# Fitting a minibinder to a phage tail assembly protein

Our target was a phage tail assembly protein from Pseudomonadaceae, or possibly one domain of it. The site in question was a mostly helical surface bearing both nonpolar and polar side chains.

Here is the target: MTEHSSKRWEGLSITGELQMGVYYSGLRHKTFTLRVPVAGDLVAAQELHPGAPFQMIMLEVYRRQLLSLGEIPTEAITTELLLGDLTESDLAIIADADAELEKKLAPPSAATPTGDESNTPSSATATG

And here is the starting minibinder, 64 residues long: SLAEYIRRLIRQHPDVADRLKVILDALIELEKDGIDTIPNRVKLGQIQKRLFHVWIEIRKAERQ

In silico complex, binder last:
């Protein structure tokens, strides 16, 4: 386990909501928190899935970037779960969130890596 | 399902997957010789990410 501390990824993540969500233990889970990708994500995905198509590589990268997906335990957020239940529309939502996170964190800008733009995991400021 | 889309794309573009695998295998061999290949693996991953984004946009258009 490399690192899953919410403190480590504070200000370096984005929250979003899937359209269909992922079915787990009787519930569809839609809310996710996606951390910034790191070099280790791509390398680890390539090692785990050698010769796999780029869709599989990216799915594994996104699995590693997911700090949370609803109330699914982190260890249960697996590539197999996503392969079985993540729709193309929801995969696109994750891909768009990753792109937005990269754009939000692009140096140097008026936006800082902390504050309202990069909220804490699991808690969006607008949600009650 | 996402699994079905991935299987279909493998069938449509097997040469892309093969080329990426050849590059990865070469990088792994260089690592055995102590060469730092992390930047190259990152670039390979960025290419895979760009191809993935193109694929996503094609699939969005096909669903229209």
């Amino acid at each position: 386990m490399t690192e899953h501390s919410s403190k480590r990824w504070e200000g370096l993540s984005i929250t979003g909501e899937l359209q269909m969500g992922v079915y787990y233990s009787g519930l569809r889970h839609k809310t996710f928190t996606l951390r910034v990708p790191v070099a280790g994500d791509l390398v680890a995905a390539q090692e785990l899935h050698p010769g796999a198509p780029f869709q599989m590589i990216m799915l594994e990268v996104y699995r590693r970037q997911l700090l949370s997906l609803g109330e699914i335990p982190t260890e249960a957020i697996t590539t197999e779960l996503l392969l079985g239940d993540l729709t193309e529309s929801d995969l696109a939502i994750i891909a768009d969130a990753d792109a937005e996170l990269e754009k939000k964190l692009a140096p140097p800008s008026a936006a800082t890596p902390t504050g309202d733009e990069s909220n804490t995991p699991s808690s969006a400021t607008a949600t009650g | 399902s996402l699994a079905e889309y991935i299987r279909r794309l493998i069938r449509q573009h097997p040469d892309v997957a093969d080329r990426l695998k050849v590059i990865l295998d070469a990088l792994i061999e260089l690592e055995k010789d102590g060469i730092d290949t992390i930047p190259n693996r990152v670039k390979l991953g960025q290419i895979q990410k760009r191809l993935f984004h193109v694929w996503i946009e094609i699939r969005k258009a096909e669903r229209q």

Every structure here was modeled, so please take each effect on binding as a prediction, not a measurement. A script chose the edits, and each variant was built on, and compared with, the running best, meaning the best design up to that point.

## The binder's N-terminus and third helix

We began with Ser1→Asp, in the loop at the binder's N-terminus. The starting design could not be placed reliably on the target, so the serine had no contacts we could trust. In simulations of the complex, this variant was predicted to bind about as favorably as the running best, and the edit was dropped. The aspartate found no lasting partner, which probably left its charge with little to do.

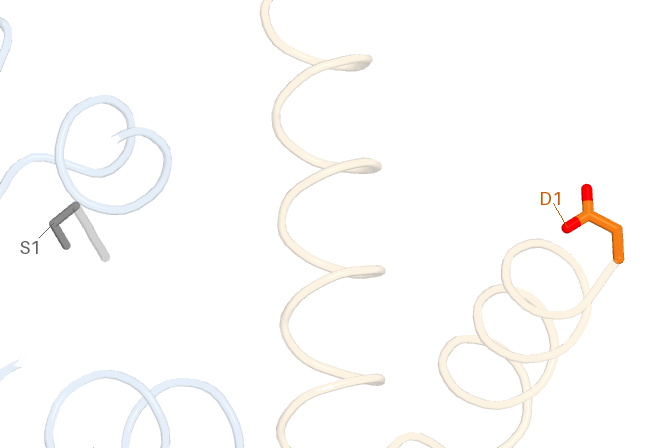
Ser1→Asp, with the old binder laid onto the new pose, the old side chain gray and the new one orange; target residues, blue in other close-ups, are too distant to appear. The close-ups each come from a single predicted structure, whose polar contacts are dashed; the text goes by what most predictions agree on, which may be fewer bonds.

Next came Lys49→Gly, in the third helix, where the lysine's partners were equally uncertain. The variant seemed, in the model, to bind about as strongly as the running best. Glycine only grazed target Met58, and there may have been no settled interaction to lose.

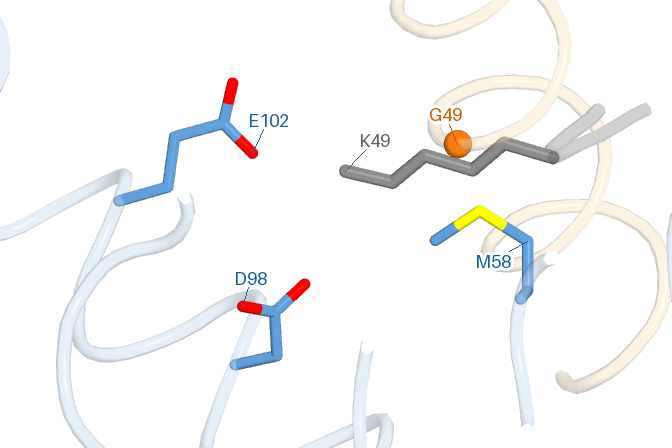
Lys49→Gly, shown with target Met58, Asp98 and Glu102.

Gln48→Glu put a negative charge on the neighboring residue, which also lacked defined contacts. Predicted affinity held. The binder still had no dependable placement, so we had no contacts to interpret.

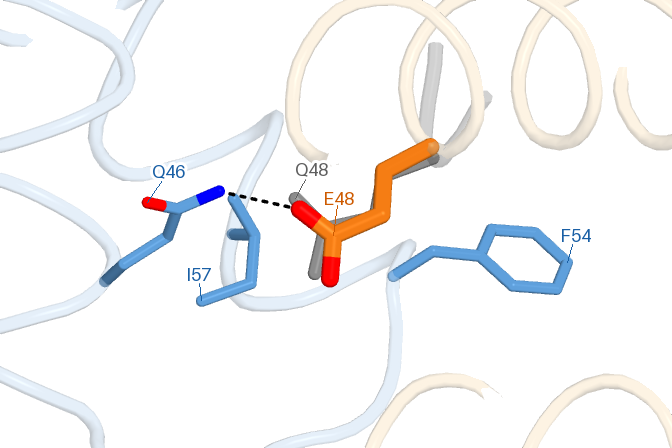
Gln48→Glu, shown with target Gln46, Phe54 and Ile57.

His53→Val exchanged a polar ring, its partners likewise unknown, for a small nonpolar branch. Introduced into the running best, it produced no net change in computed binding. Valine made no consistent contact with the target, and we stayed with the starting design.

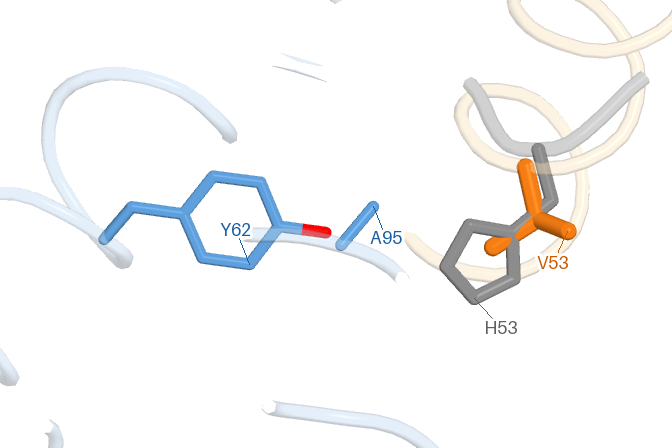
His53→Val, shown with target Tyr62 and Ala95.

Lys49→Arg returned to the unplaced lysine, keeping its charge but changing its tip. The predicted effect on binding was strongly favorable, and this variant became the running best. Arginine lay against target Pro37, Met58 and Glu102, formed a salt bridge with target Asp98 and hydrogen-bonded to that residue's backbone. Why would one positive residue differ so much from another? Probably because arginine's flat guanidinium group can donate hydrogen bonds in several directions while offering a broad face for packing.

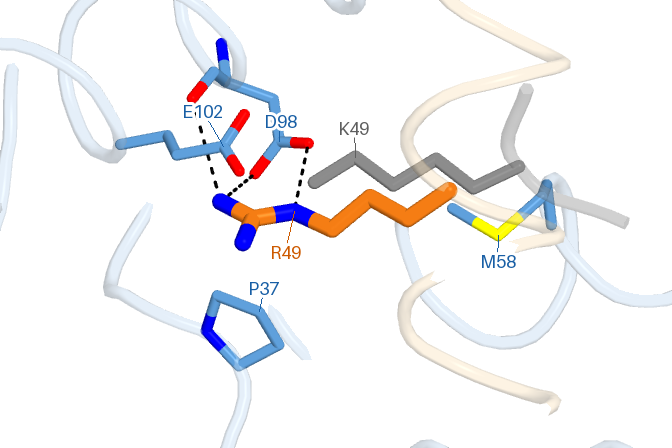
Lys49→Arg, shown with target Pro37, Met58, Asp98 and Glu102.

## The second helix and the start of the third

With Arg49 in place, we came to Lys21→Gln in the second helix, where the lysine rested on target Gly51. In simulations, the variant was expected to bind about as favorably as the running best, and it was not kept. Glutamine touched the same glycine, although binder Arg49 lost its packing with target Glu102. The charge at position 21 apparently mattered little.

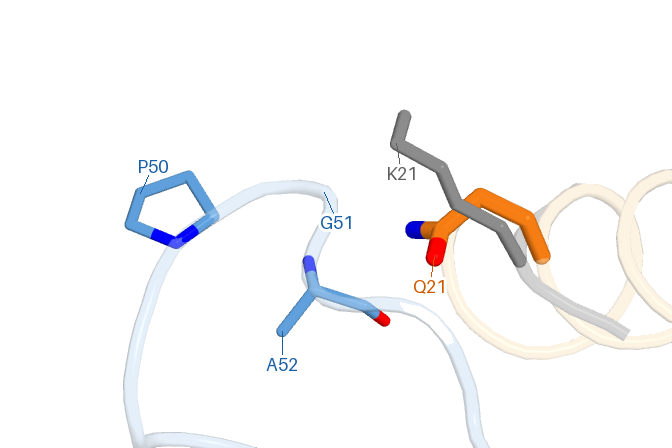
Lys21→Gln, beside target Pro50, Gly51 and Ala52.

Lys21→Thr put a shorter, branched residue at that same contact with target Gly51. It appeared from the model to bind about as strongly as the running best, so lysine stayed. Threonine also reached the glycine, suggesting a contact that cared little about side-chain shape.

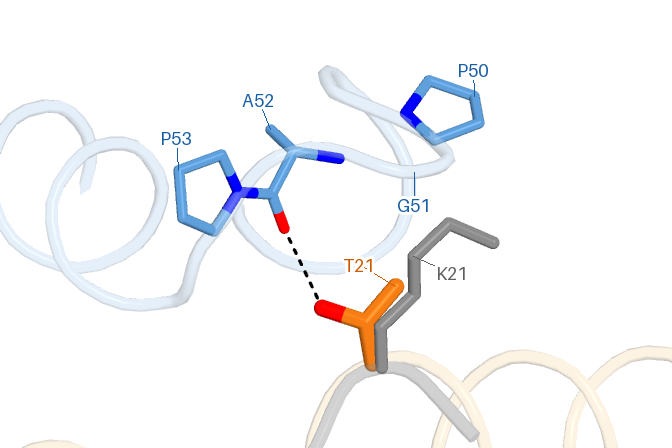
Lys21→Thr, beside target Pro50, Gly51, Ala52 and Pro53.

Val42→Trp enlarged a residue early in the third helix that sat against target Ala39. As a result, predicted affinity increased greatly, and the edit was carried forward. Tryptophan covered both Ala39 and Leu42 of the target, plausibly burying nonpolar surface beyond valine's reach.

The whole binder also shifted. Its Leu2 and Tyr5 met target Phe54, and its Ile38 met target Val43, while its Leu20, Lys21 and Leu24 left target Phe54, Gly51 and Gln46, respectively. Some of the gain may therefore have come from the first helix taking over from the second.

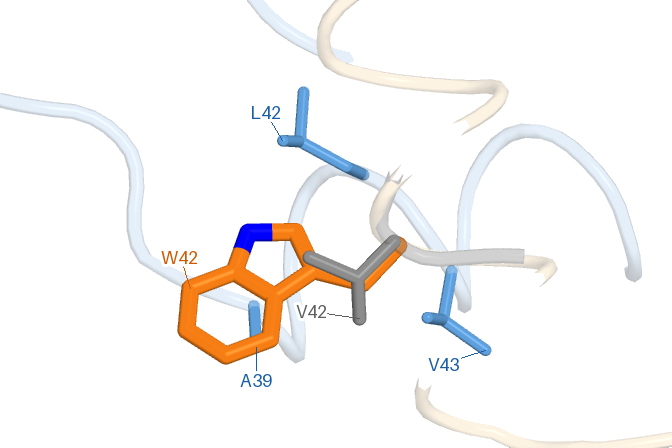
Val42→Trp, beside target Ala39, Leu42 and Val43.

## The third helix, facing target Phe54 and the acidic stretch

The running best now carried Arg49 and Trp42. Leu51→Ala trimmed a binder side chain that leaned on target Phe54. The edit produced a loss in predicted binding and was discarded. Alanine still touched the ring, and binder Gln48 gained a hydrogen bond to target Gln46, but a methyl group presumably buried less of the phenylalanine than leucine had.

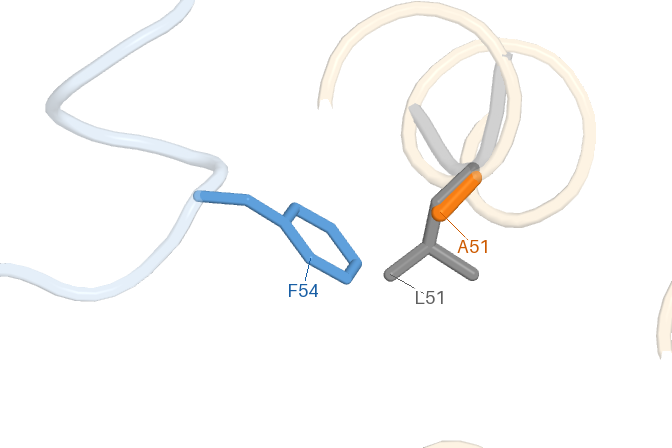
Leu51→Ala, shown with target Phe54.

Arg59→Asn changed a residue near the end of the helix that lay alongside target Glu88 and formed a salt bridge with it. The computed effect on binding was unfavorable, so arginine remained. Asparagine kept no stable contact, most likely because it had neither the length nor the charge to engage the glutamate.

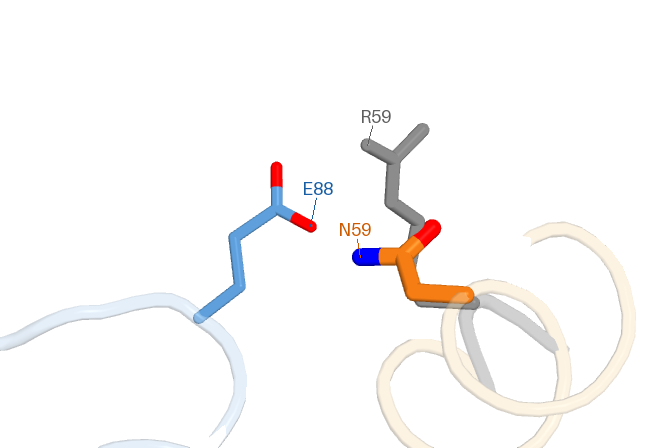
Arg59→Asn, shown with target Glu88.

Leu51→Phe put an aromatic ring where leucine met target Phe54. In the simulated complex, this variant was predicted to bind about as favorably as the running best, and leucine was retained. The new ring kept that contact. Target Gln46 gained a hydrogen bond with binder Gln48 but lost one with the backbone of binder Arg41, and binder Arg49 came away from target Glu102. Taken with alanine, this suggested that the position needed nonpolar bulk and that leucine supplied enough.

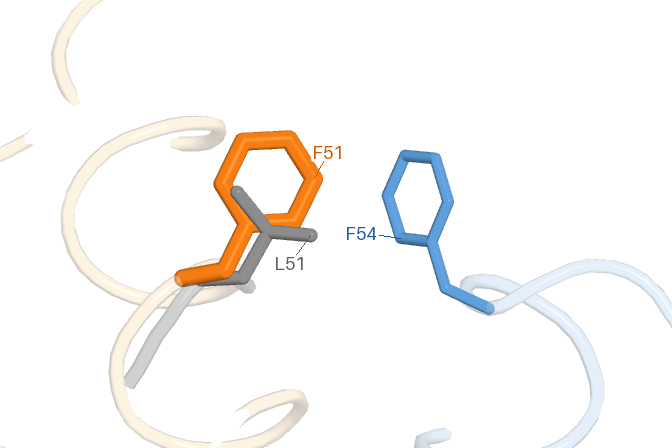
Leu51→Phe, shown with target Phe54.

Arg49→Asn replaced the arginine that touched target Pro37, Met58 and Glu102 and paired with Asp98. The modeled variant seemed to bind far less strongly than the running best. Asparagine reached only Met58. Among other rearrangements, target Glu102 lost its salt bridge with binder Arg50 and its hydrogen bond with binder His53. A short, neutral residue apparently unsettled the surrounding polar network as well.

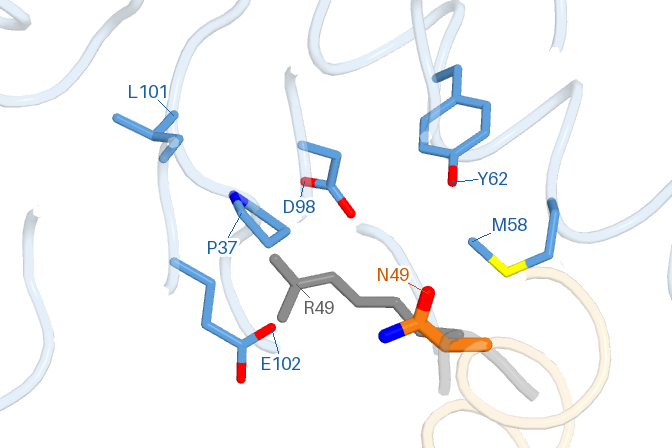
Arg49→Asn, among target Pro37, Met58, Tyr62, Asp98, Leu101 and Glu102.

Trp55→Ile changed a binder residue that spanned target Phe54 and Gln55. With this edit, predicted affinity decreased sharply, and tryptophan stayed. Isoleucine kept only Phe54, and binder Ile38 lost touch with target Val43. The broad indole probably covered a surface that a compact branch could not, and may have helped seat the helix.

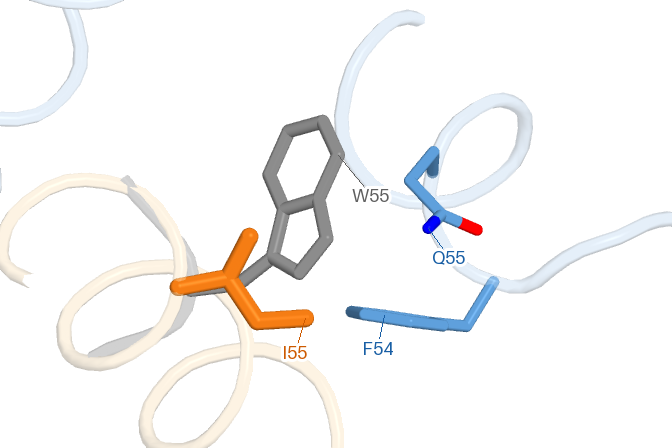
Trp55→Ile, beside target Phe54 and Gln55.

Arg49→Trp put an indole in place of the arginine lying among target Pro37, Met58, Asp98 and Glu102. Introduced into the running best, it produced a large loss in computed binding. Tryptophan touched target Met58 and Pro121 and hydrogen-bonded to Asp98, but could form no salt bridge. Binder Arg50 also lost its bridge to target Glu102, and binder His53 its hydrogen bond to Asp98. Across everything tried here, the likeliest reading was that charge and guanidinium geometry were needed together, and Arg49 stayed.

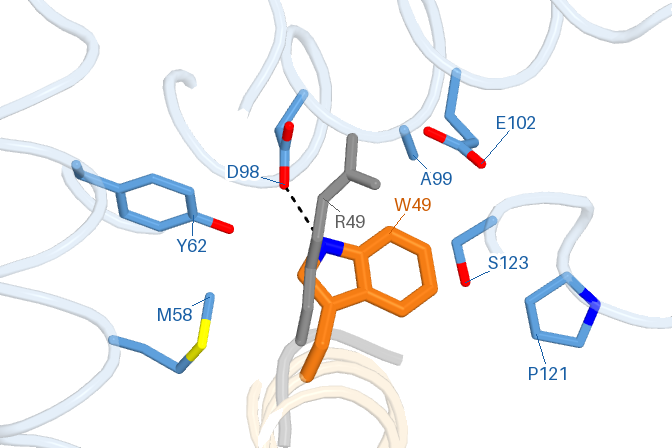
Arg49→Trp, among target residues including Met58, Asp98, Glu102 and Pro121.

His53→Arg changed a histidine that now hydrogen-bonded to target Asp98 and Glu102 and nestled against Asp98 and Ala99. Its predicted effect on binding was strongly unfavorable, and it was not kept. Arginine formed salt bridges with both acids, and binder Arg49 gained one with Glu102. However, Arg49 lost its hydrogen bond to the Asp98 backbone and its packing with Glu102, while binder Ile56 left target Ala95. The added charge pairs apparently could not pay for a poorer fit.

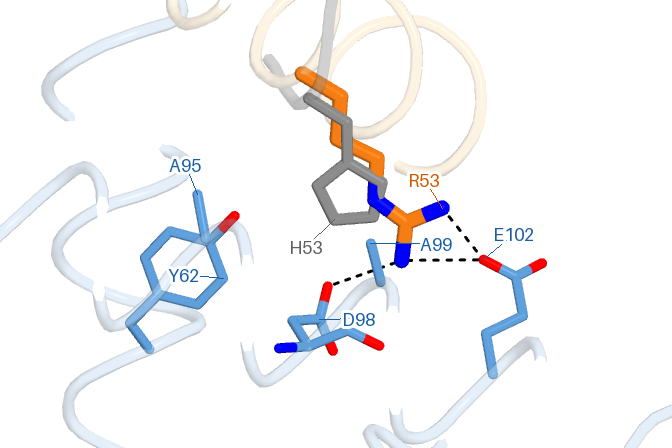
His53→Arg, among target Tyr62, Ala95, Asp98, Ala99 and Glu102.

## The middle turns of the third helix

Gln48→Tyr placed an aromatic side chain where glutamine rested on target Phe54. In simulations, the variant was predicted to bind more favorably than the running best, and so took its place. Tyrosine reached target Gln46, Phe54, Ile57 and Met58, probably filling a largely nonpolar patch more completely. Glutamate had changed little here, though in a binder that had no settled position.

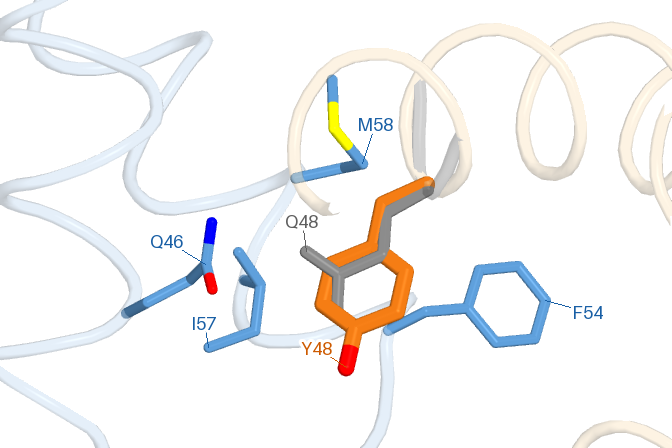
Gln48→Tyr, among target Gln46, Phe54, Ile57 and Met58.

With Tyr48 carried forward, Leu44→Ile moved the branch point of a side chain that only brushed target Gln46. The variant seemed, by prediction, to bind about as strongly as the running best, so leucine remained. Isoleucine met Gln46 more fully, but nonpolar contact with that polar residue may have been worth little.

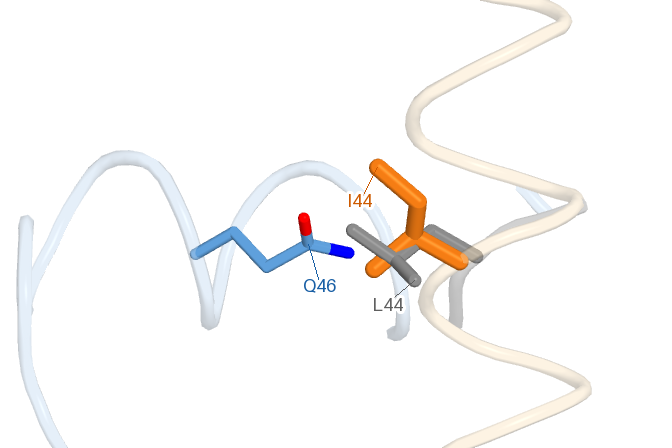
Leu44→Ile, beside target Gln46.

His53→Arg then came up in the Tyr48 background, where histidine hydrogen-bonded to target Asp98 and Glu102 and sat against both acids and Ala99. As a result of the edit, expected affinity fell steeply. This time arginine turned toward target Ala95 and formed a salt bridge with Asp96. Contacts moved farther along the helix too, with binder Arg41 and Tyr48 both losing target Gln46. Histidine's compact ring probably suited the seated complex better; the neutral result with valine had come before there was a defined interface to disturb.

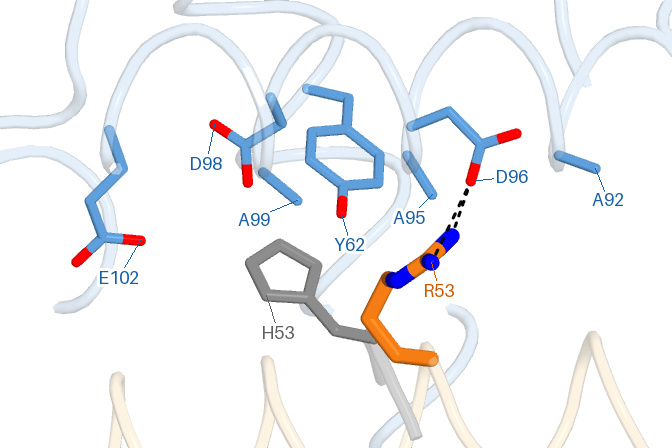
His53→Arg, among target residues including Ala95, Asp96, Asp98, Ala99 and Glu102.

## The interface as a whole

The overall best design carried Val42→Trp, Gln48→Tyr and Lys49→Arg. It was predicted to bind far better than the start, with a confidently modeled interface.

Here is its sequence: SLAEYIRRLIRQHPDVADRLKVILDALIELEKDGIDTIPNRWKLGQIYRRLFHVWIEIRKAERQ

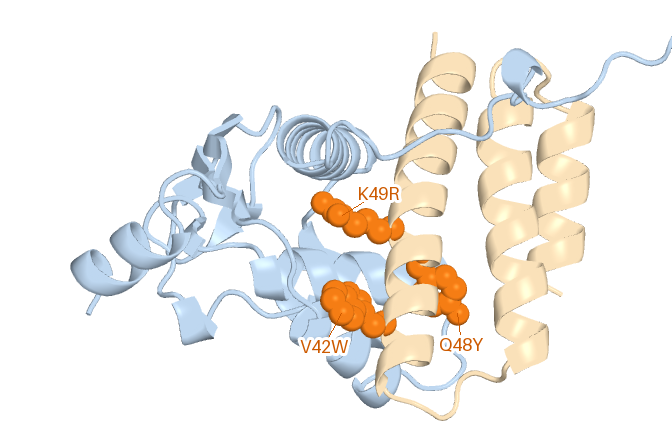
The final complex, with the target pale blue, the binder pale orange and the side chains that differ from the start as orange spheres.

So what did this target want from a binder? The predictions favored a helix that laid large nonpolar side chains across its hydrophobic surface: Trp42 on target Ala39 and Leu42, and Tyr48, Trp55 and leucine or phenylalanine at position 51 around target Phe54. Binder Phe52 lay centrally, reaching from target Phe54 to Leu91 and Ala95, although no edit tested it.

Along the acidic stretch, the predictions favored particular polar shapes: Arg49 at target Asp98, His53 between target Asp98 and Glu102, and Arg59 at target Glu88. They were indifferent to the edits tried at binder positions 1, 21 and 44. They argued against shrinking binder residues 51 and 55, replacing either of those arginines, or putting arginine at position 53, where even new salt bridges came with much weaker predicted binding.